# Nanobody substitutions against an ABM domain-containing protein

The target was an ABM domain-containing protein from Alphaproteobacteria.

Target sequence: MITEIAQIEVKPGSEKDFEAAVAKARPLFLRAKGAKGVELHKSIEKPQRYRLMVKWETLENHTVDFRGSEDFTAWRALVGPYFASPPEVEHTETVVTSAE

Starting nanobody, numbered sequentially along the chain: EVQLVESGGGVVQPGGSLRLSCAASGFTFRDYIMHWVRQAPGKGPEWVSSIDDIVGIILYADSVKGRFTISRDNSKNTLYLQMNSLRPEDTALYYCARTGEASISGGGVRINLDYSSQGTLVTVSS

All structures and changes in binding described here were predicted by computation, and none was measured.

## The surroundings of target R76 and the neighboring loops

Round 1. When D52->E was put into the binder, predicted affinity for the target fell sharply. In CDR2, D52 had rested against target R76 and formed a salt bridge with it, whereas the variant could not be placed reliably. Glutamate keeps the charge but is one methylene longer, which suggests that the pairing depended on reach. The starting design remained the template, the best design so far and the basis for the next substitution.

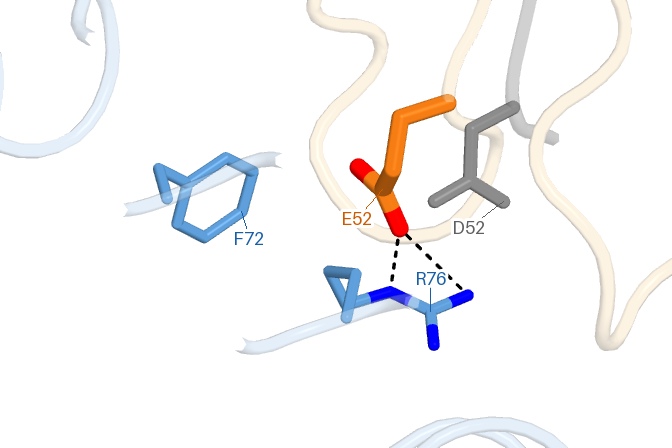
D52->E beside target F72 and R76, with the old side chain in gray, the new one in orange and target residues in blue. These views use one predicted model apiece and draw its polar contacts as dashes; a bond that most other predictions lack is treated as absent in the text.

Round 2. What V109->I did was greatly reduce predicted binding. This CDR3 valine had lain against the helical target residues E70, D71 and A74, and with isoleucine no dependable binding mode emerged. Both side chains are hydrophobic and beta-branched, so the extra carbon probably lacked room. V109 stayed.

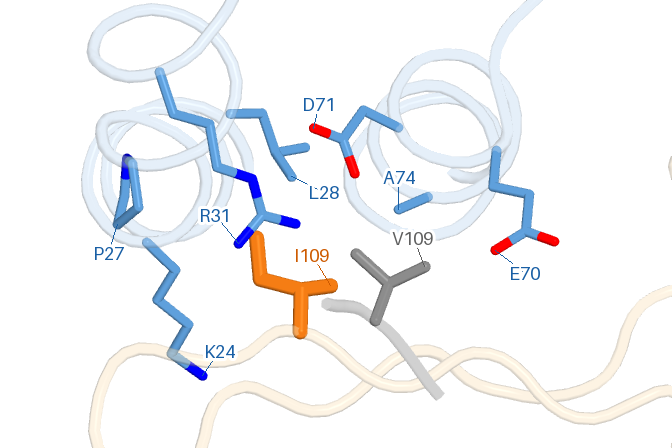
V109->I with target K24, P27, L28, R31, E70, D71 and A74.

Round 3. D52->S: modelled binding deteriorated severely versus the template, and the substitution was dropped. The binder's position became uncertain. Serine is short and neutral and cannot replace the salt bridge to target R76. Taken with the glutamate result, this implied that both charge and length mattered.

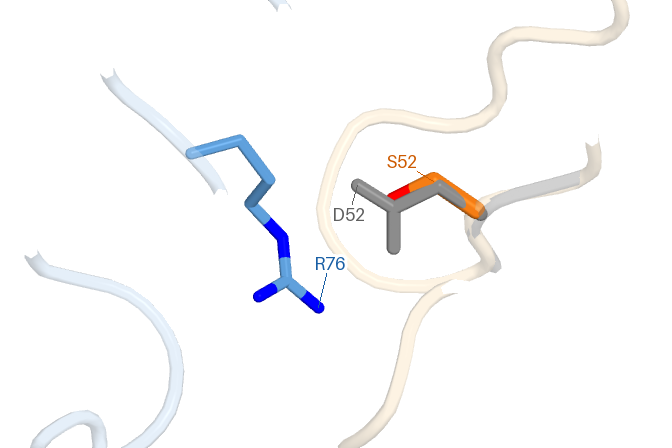
D52->S laid onto the template's pose, next to target R76.

Round 4. When Y32->N went into CDR1, predicted affinity roughly held. The tyrosine had only grazed target R76, and the asparagine made no consistent contact, while binder I104 picked up target A25. The ring apparently contributed little to the interface. With no clear gain, the template kept Y32.

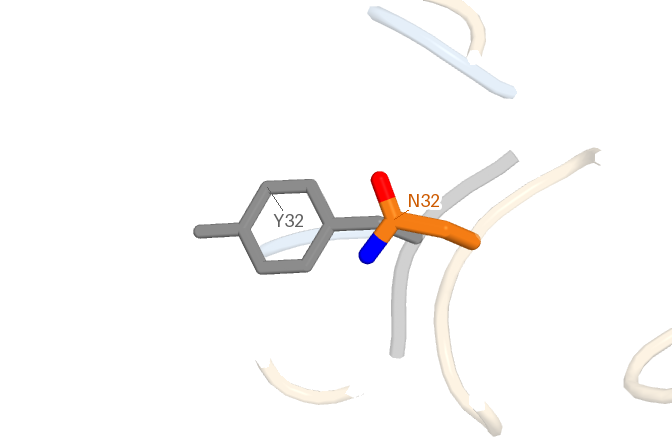
Y32->N, with no target residue near enough to be drawn.

Round 5. The effect of I57->S was to boost predicted binding, and the variant became the template. The CDR2 isoleucine had leaned on target F72, whereas serine only brushed target R67 and F72. Binder I104 gained target A25, but binder D31 lost its salt bridge to target K11, and binder S105 its backbone hydrogen bond to target R31. These contacts did not readily explain the gain. A small polar residue may simply have sat more comfortably at this edge.

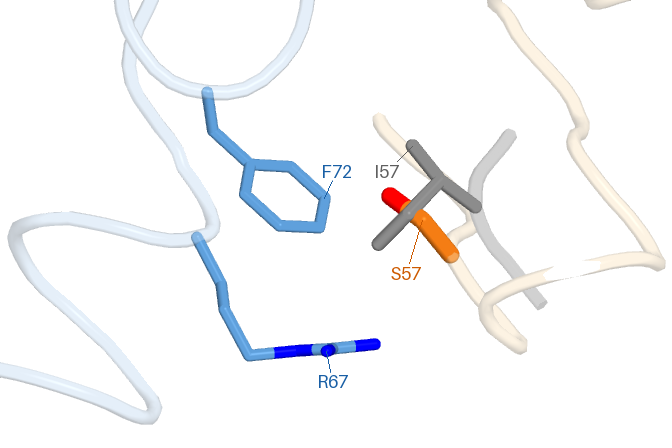
I57->S with target R67 and F72.

Round 6. D52->K: computed binding dropped far below that of the template, with no trustworthy placement of the binder. Lysine put a long, positive side chain where aspartate had paired with target R76, probably turning attraction into repulsion. D52 was retained.

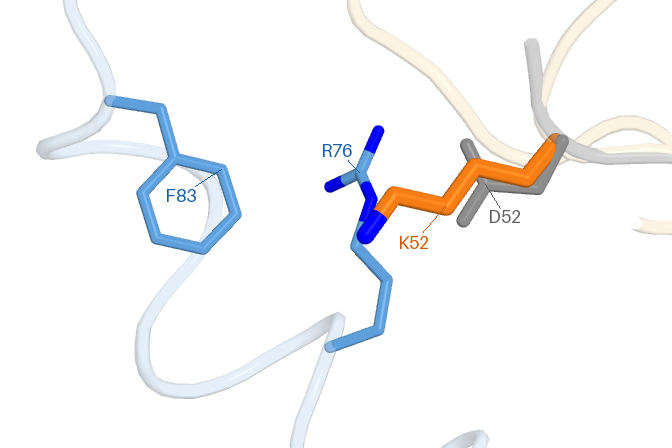
D52->K superimposed on the template's pose, with target R76 and F83.

Round 7. With I33->T in the binder, predicted affinity rose, and the substitution was carried forward. The CDR1 isoleucine had pressed against target R76, which threonine hardly reached, and binder S105 recovered its backbone hydrogen bond to target R31. Threonine keeps the branched shape but is smaller and more polar, plausibly making it a better neighbor for the charged pair of binder D52 and target R76.

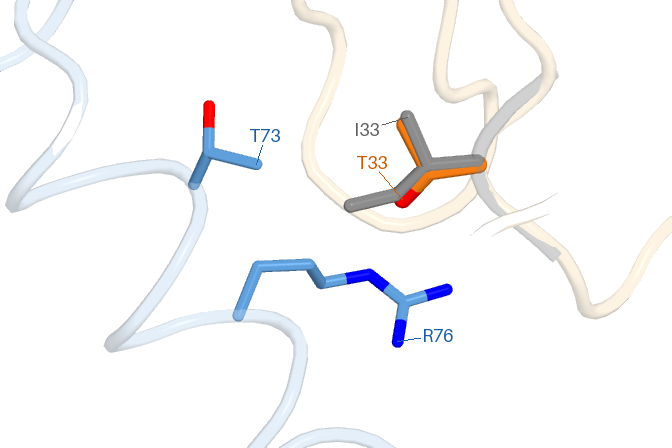
I33->T with target T73 and R76.

## The helical surface from target R67 to L78

Round 8. What V55->Y did was cut predicted binding heavily, so the valine stayed. In CDR2, V55 had nestled against target F72 and R76 and made a backbone hydrogen bond to target R67. Tyrosine spread across target R67, F72, R76, F83 and P87 and hydrogen-bonded to W75, and binder D31 regained its salt bridge to target K11. However, binder positions 55 and 56 lost their backbone bonds to target R67, and binder I104 lost target A25. The ring seemed to gain its wider footprint by disturbing the loop's fit.

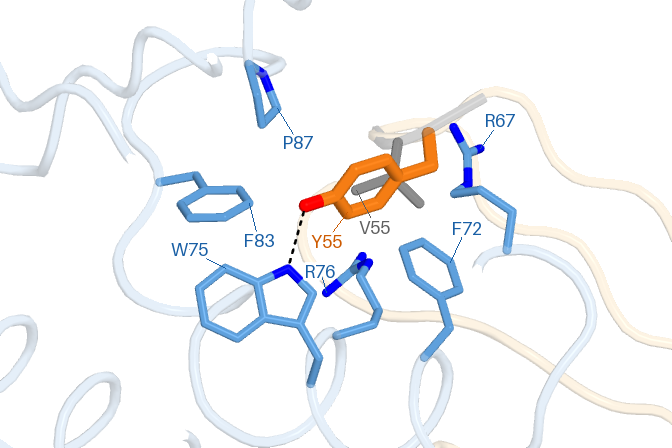
V55->Y among target R67, F72, W75, R76, F83 and P87.

Round 9. T99->L: modelled binding improved over the template, and leucine was adopted. At the base of CDR3, threonine had made only glancing contact with target A77, while leucine settled against both T73 and A77. Binder I54 traded target R76 for P86, and binder V109 let go of target D71. The longer nonpolar side chain likely filled space over these small helix residues.

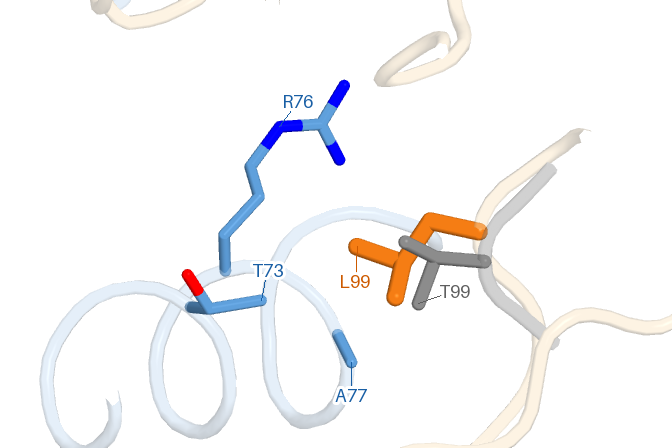
T99->L with target T73, R76 and A77.

Round 10. When A102->V was introduced into CDR3, predicted affinity fell steeply. Alanine had sat on target A74, and valine also reached target A77 and L78. Binder I54 regained target R76, but binder I104 lost target A25 and binder I111 lost target A74. The added bulk may have propped the loop away from the surface at its neighbors' expense. The template kept A102.

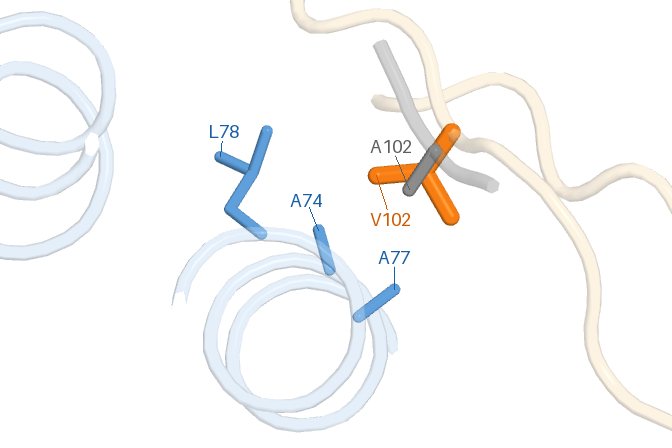
A102->V with target A74, A77 and L78.

Round 11. What G56->A did was strengthen predicted binding, and it joined the template. Glycine and alanine made the same backbone hydrogen bond to target R67, so the contacts offered no explanation. Alanine allows fewer backbone conformations and may have steadied this part of CDR2.

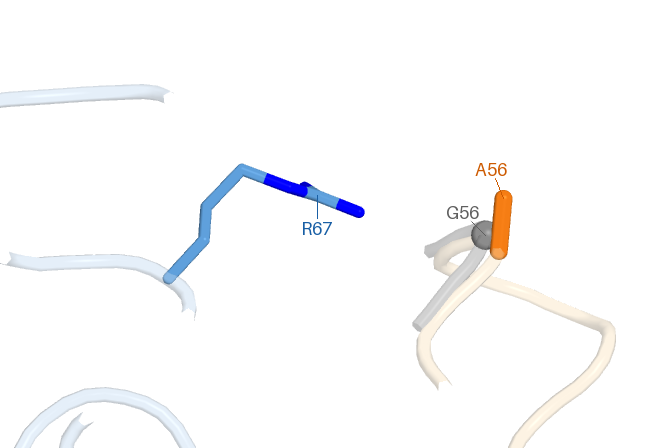
G56->A beside target R67.

Round 12. V55->Y, now on the template carrying L99 and A56: computed binding deteriorated, though by less than in round 8. Tyrosine made the same broad contacts and the bond to target W75, this time keeping its own backbone bond to target R67, and binder I54 gained target R76. Binder position 56 again lost its bond to target R67, a plausible common cause of both declines. V55 was kept.

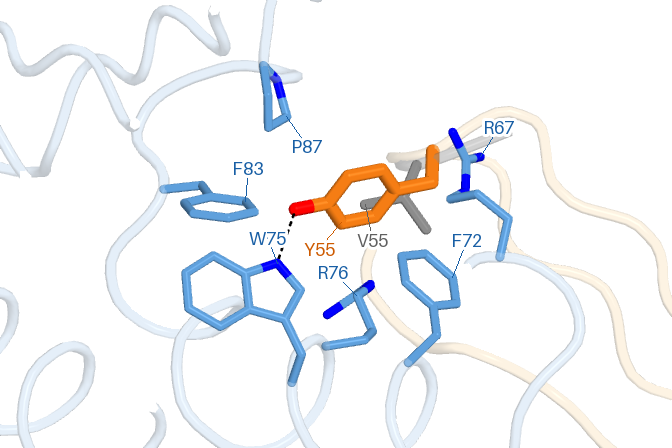
V55->Y with target R67, F72, W75, R76, F83 and P87.

## The CDR2 flank and the CDR3 tip

Round 13. When L59->I was put into the binder, predicted affinity fell a long way, and leucine stayed. Either residue, at the end of CDR2, lay against target G68, and binder S57 even gained contact with target F72. The contacts did not account for the loss, although branching closer to the backbone may have fitted poorly here.

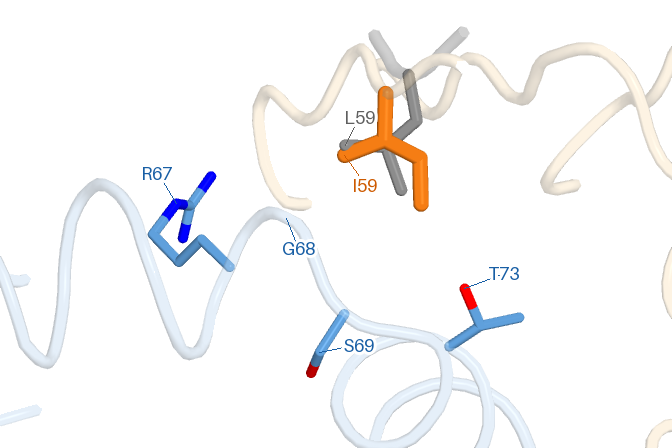
L59->I with target R67, G68, S69 and T73.

Round 14. The effect of I104->Q was a large reduction in predicted binding, and it was not kept. At the CDR3 tip, isoleucine had covered a hydrophobic patch formed by target A25, L28 and L78. The glutamine variant gave no convincing complex, presumably because its amide suited that nonpolar surface in neither polarity nor shape.

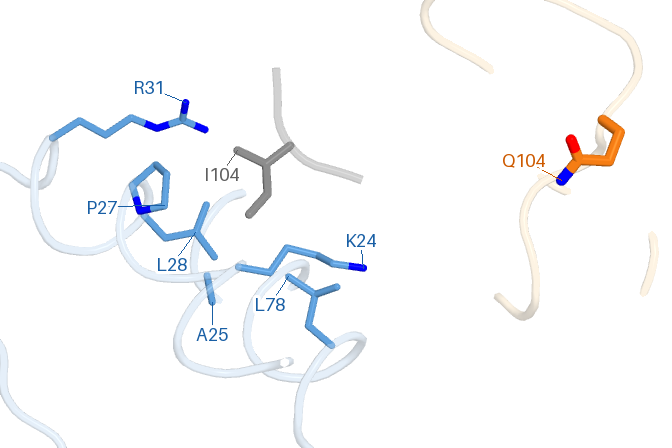
I104->Q laid onto the template's pose, with target K24, A25, P27, L28, R31 and L78.

Round 15. L59->W: modelled binding worsened drastically against the template, which was left unchanged. Leucine's contact with target G68 gave way to an unresolved binding mode. Glycine lets a partner approach closely, and the indole was probably too large for that gap. Together with L59->I, this pointed to a need for leucine's particular shape.

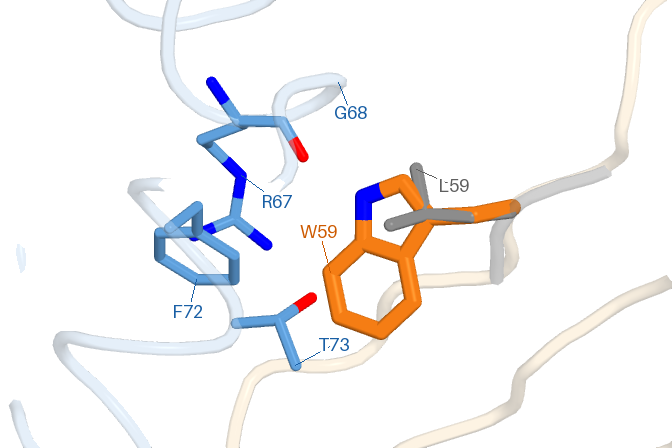
L59->W overlaid on the template's pose, with target R67, G68, F72 and T73.

Round 16. With V55->D in the binder, expected affinity plunged, and the binder could not be positioned with confidence. Although valine's partners included target R67 and R76, nearby arginines did not make this a site for an acid. Valine had also lain against target F72, where burying a charge would likely be costly. With the tyrosine results, this argued for a compact hydrophobic residue, and V55 remained.

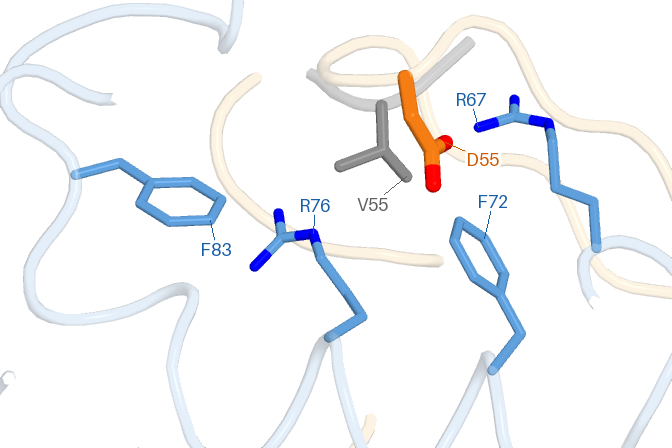
V55->D laid onto the template's pose, with target R67, F72, R76 and F83.

Round 17. What G107->R did, basically, was leave predicted binding as it was. Glycine and arginine alike only skimmed target R31. This CDR3 position probably let the long, charged side chain point toward solvent. The template kept G107.

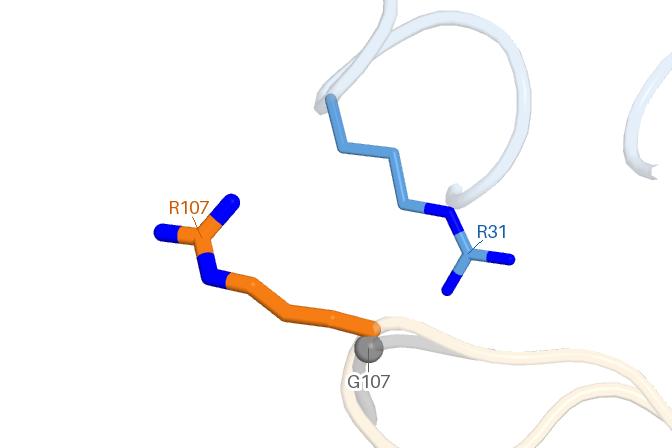
G107->R beside target R31.

Round 18. I54->M: computed binding fell far short of the template's, so isoleucine was retained. I54 in CDR2 had rested on P86 in a target loop, and the methionine variant had no reliable bound arrangement. Hydrophobicity alone was apparently insufficient, and a stiffer, branched side chain may have matched the proline ring better.

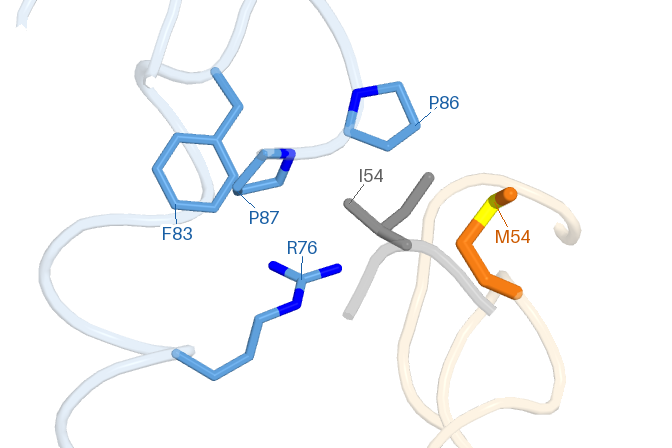
I54->M superimposed on the template's pose, with target R76, F83, P86 and P87.

Round 19. When I104->M went into the binder, predicted affinity dropped sharply, and I104 stayed. Methionine still touched target L28 and L78 but exchanged A25 for K24 and P27. Binder A102 moved from target A74 to L78, and binder S105 and G106 lost their backbone hydrogen bonds to target R31, while binder G107 gained one. The loop appeared to have slipped, suggesting that isoleucine's shape, which neither methionine nor glutamine shares, held the tip in register.

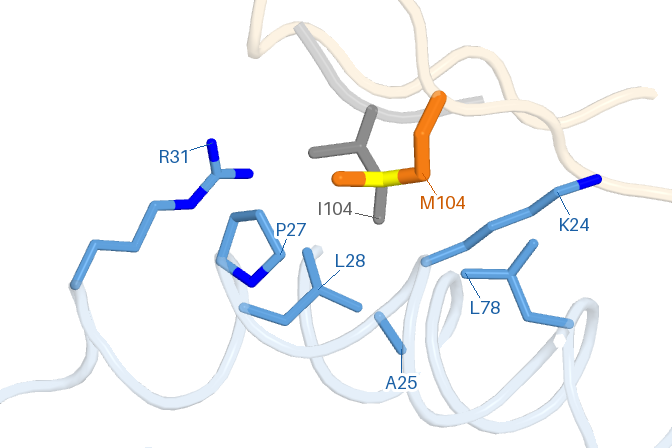
I104->M with target K24, A25, P27, L28, R31 and L78.

## The whole interface

The best design combined I33->T, G56->A, I57->S and T99->L. It was predicted to bind far better than the starting design, with a confidently modelled interface.

Best design: EVQLVESGGGVVQPGGSLRLSCAASGFTFRDYTMHWVRQAPGKGPEWVSSIDDIVASILYADSVKGRFTISRDNSKNTLYLQMNSLRPEDTALYYCARLGEASISGGGVRINLDYSSQGTLVTVSS

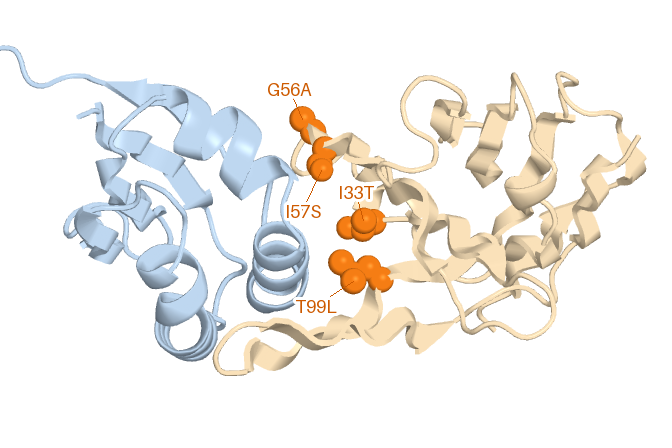
The final complex, with the target in pale blue, the binder in pale orange and side chains that differ from the start as orange spheres.

In CDR2, the predictions favored aspartate at binder position 52, paired with target R76, over a longer acid, a neutral residue or a base. Nearby they preferred closely fitting aliphatic side chains: binder I54 on target P86, binder V55 on target F72 and R76, and binder L59 on target G68. Backbone hydrogen bonds linked binder V55 and A56 to target R67, and binder D31 to target R76. Small polar residues did better than isoleucine at binder positions 33 and 57, and alanine did better than glycine at 56.

In CDR3, the predictions favored leucine at 99 over target T73 and A77, a small alanine at 102 against target A74, and isoleucine at 104 on target A25, L28 and L78. Binder V109 and I111 covered the helix around target A74, while binder S105, G106 and G108 held target R31 through backbone hydrogen bonds. Binder positions 32 and 107 each tolerated the one substitution tried.

The predictions weighed against extra bulk at binder positions 55, 59, 102 and 109, polar or charged groups on the hydrophobic contacts at 55 and 104, and even conservative changes of shape at 54, 59 and 104. Side chains that touched more of the target were disfavored when the surrounding loop gave up its backbone bonds or its fit.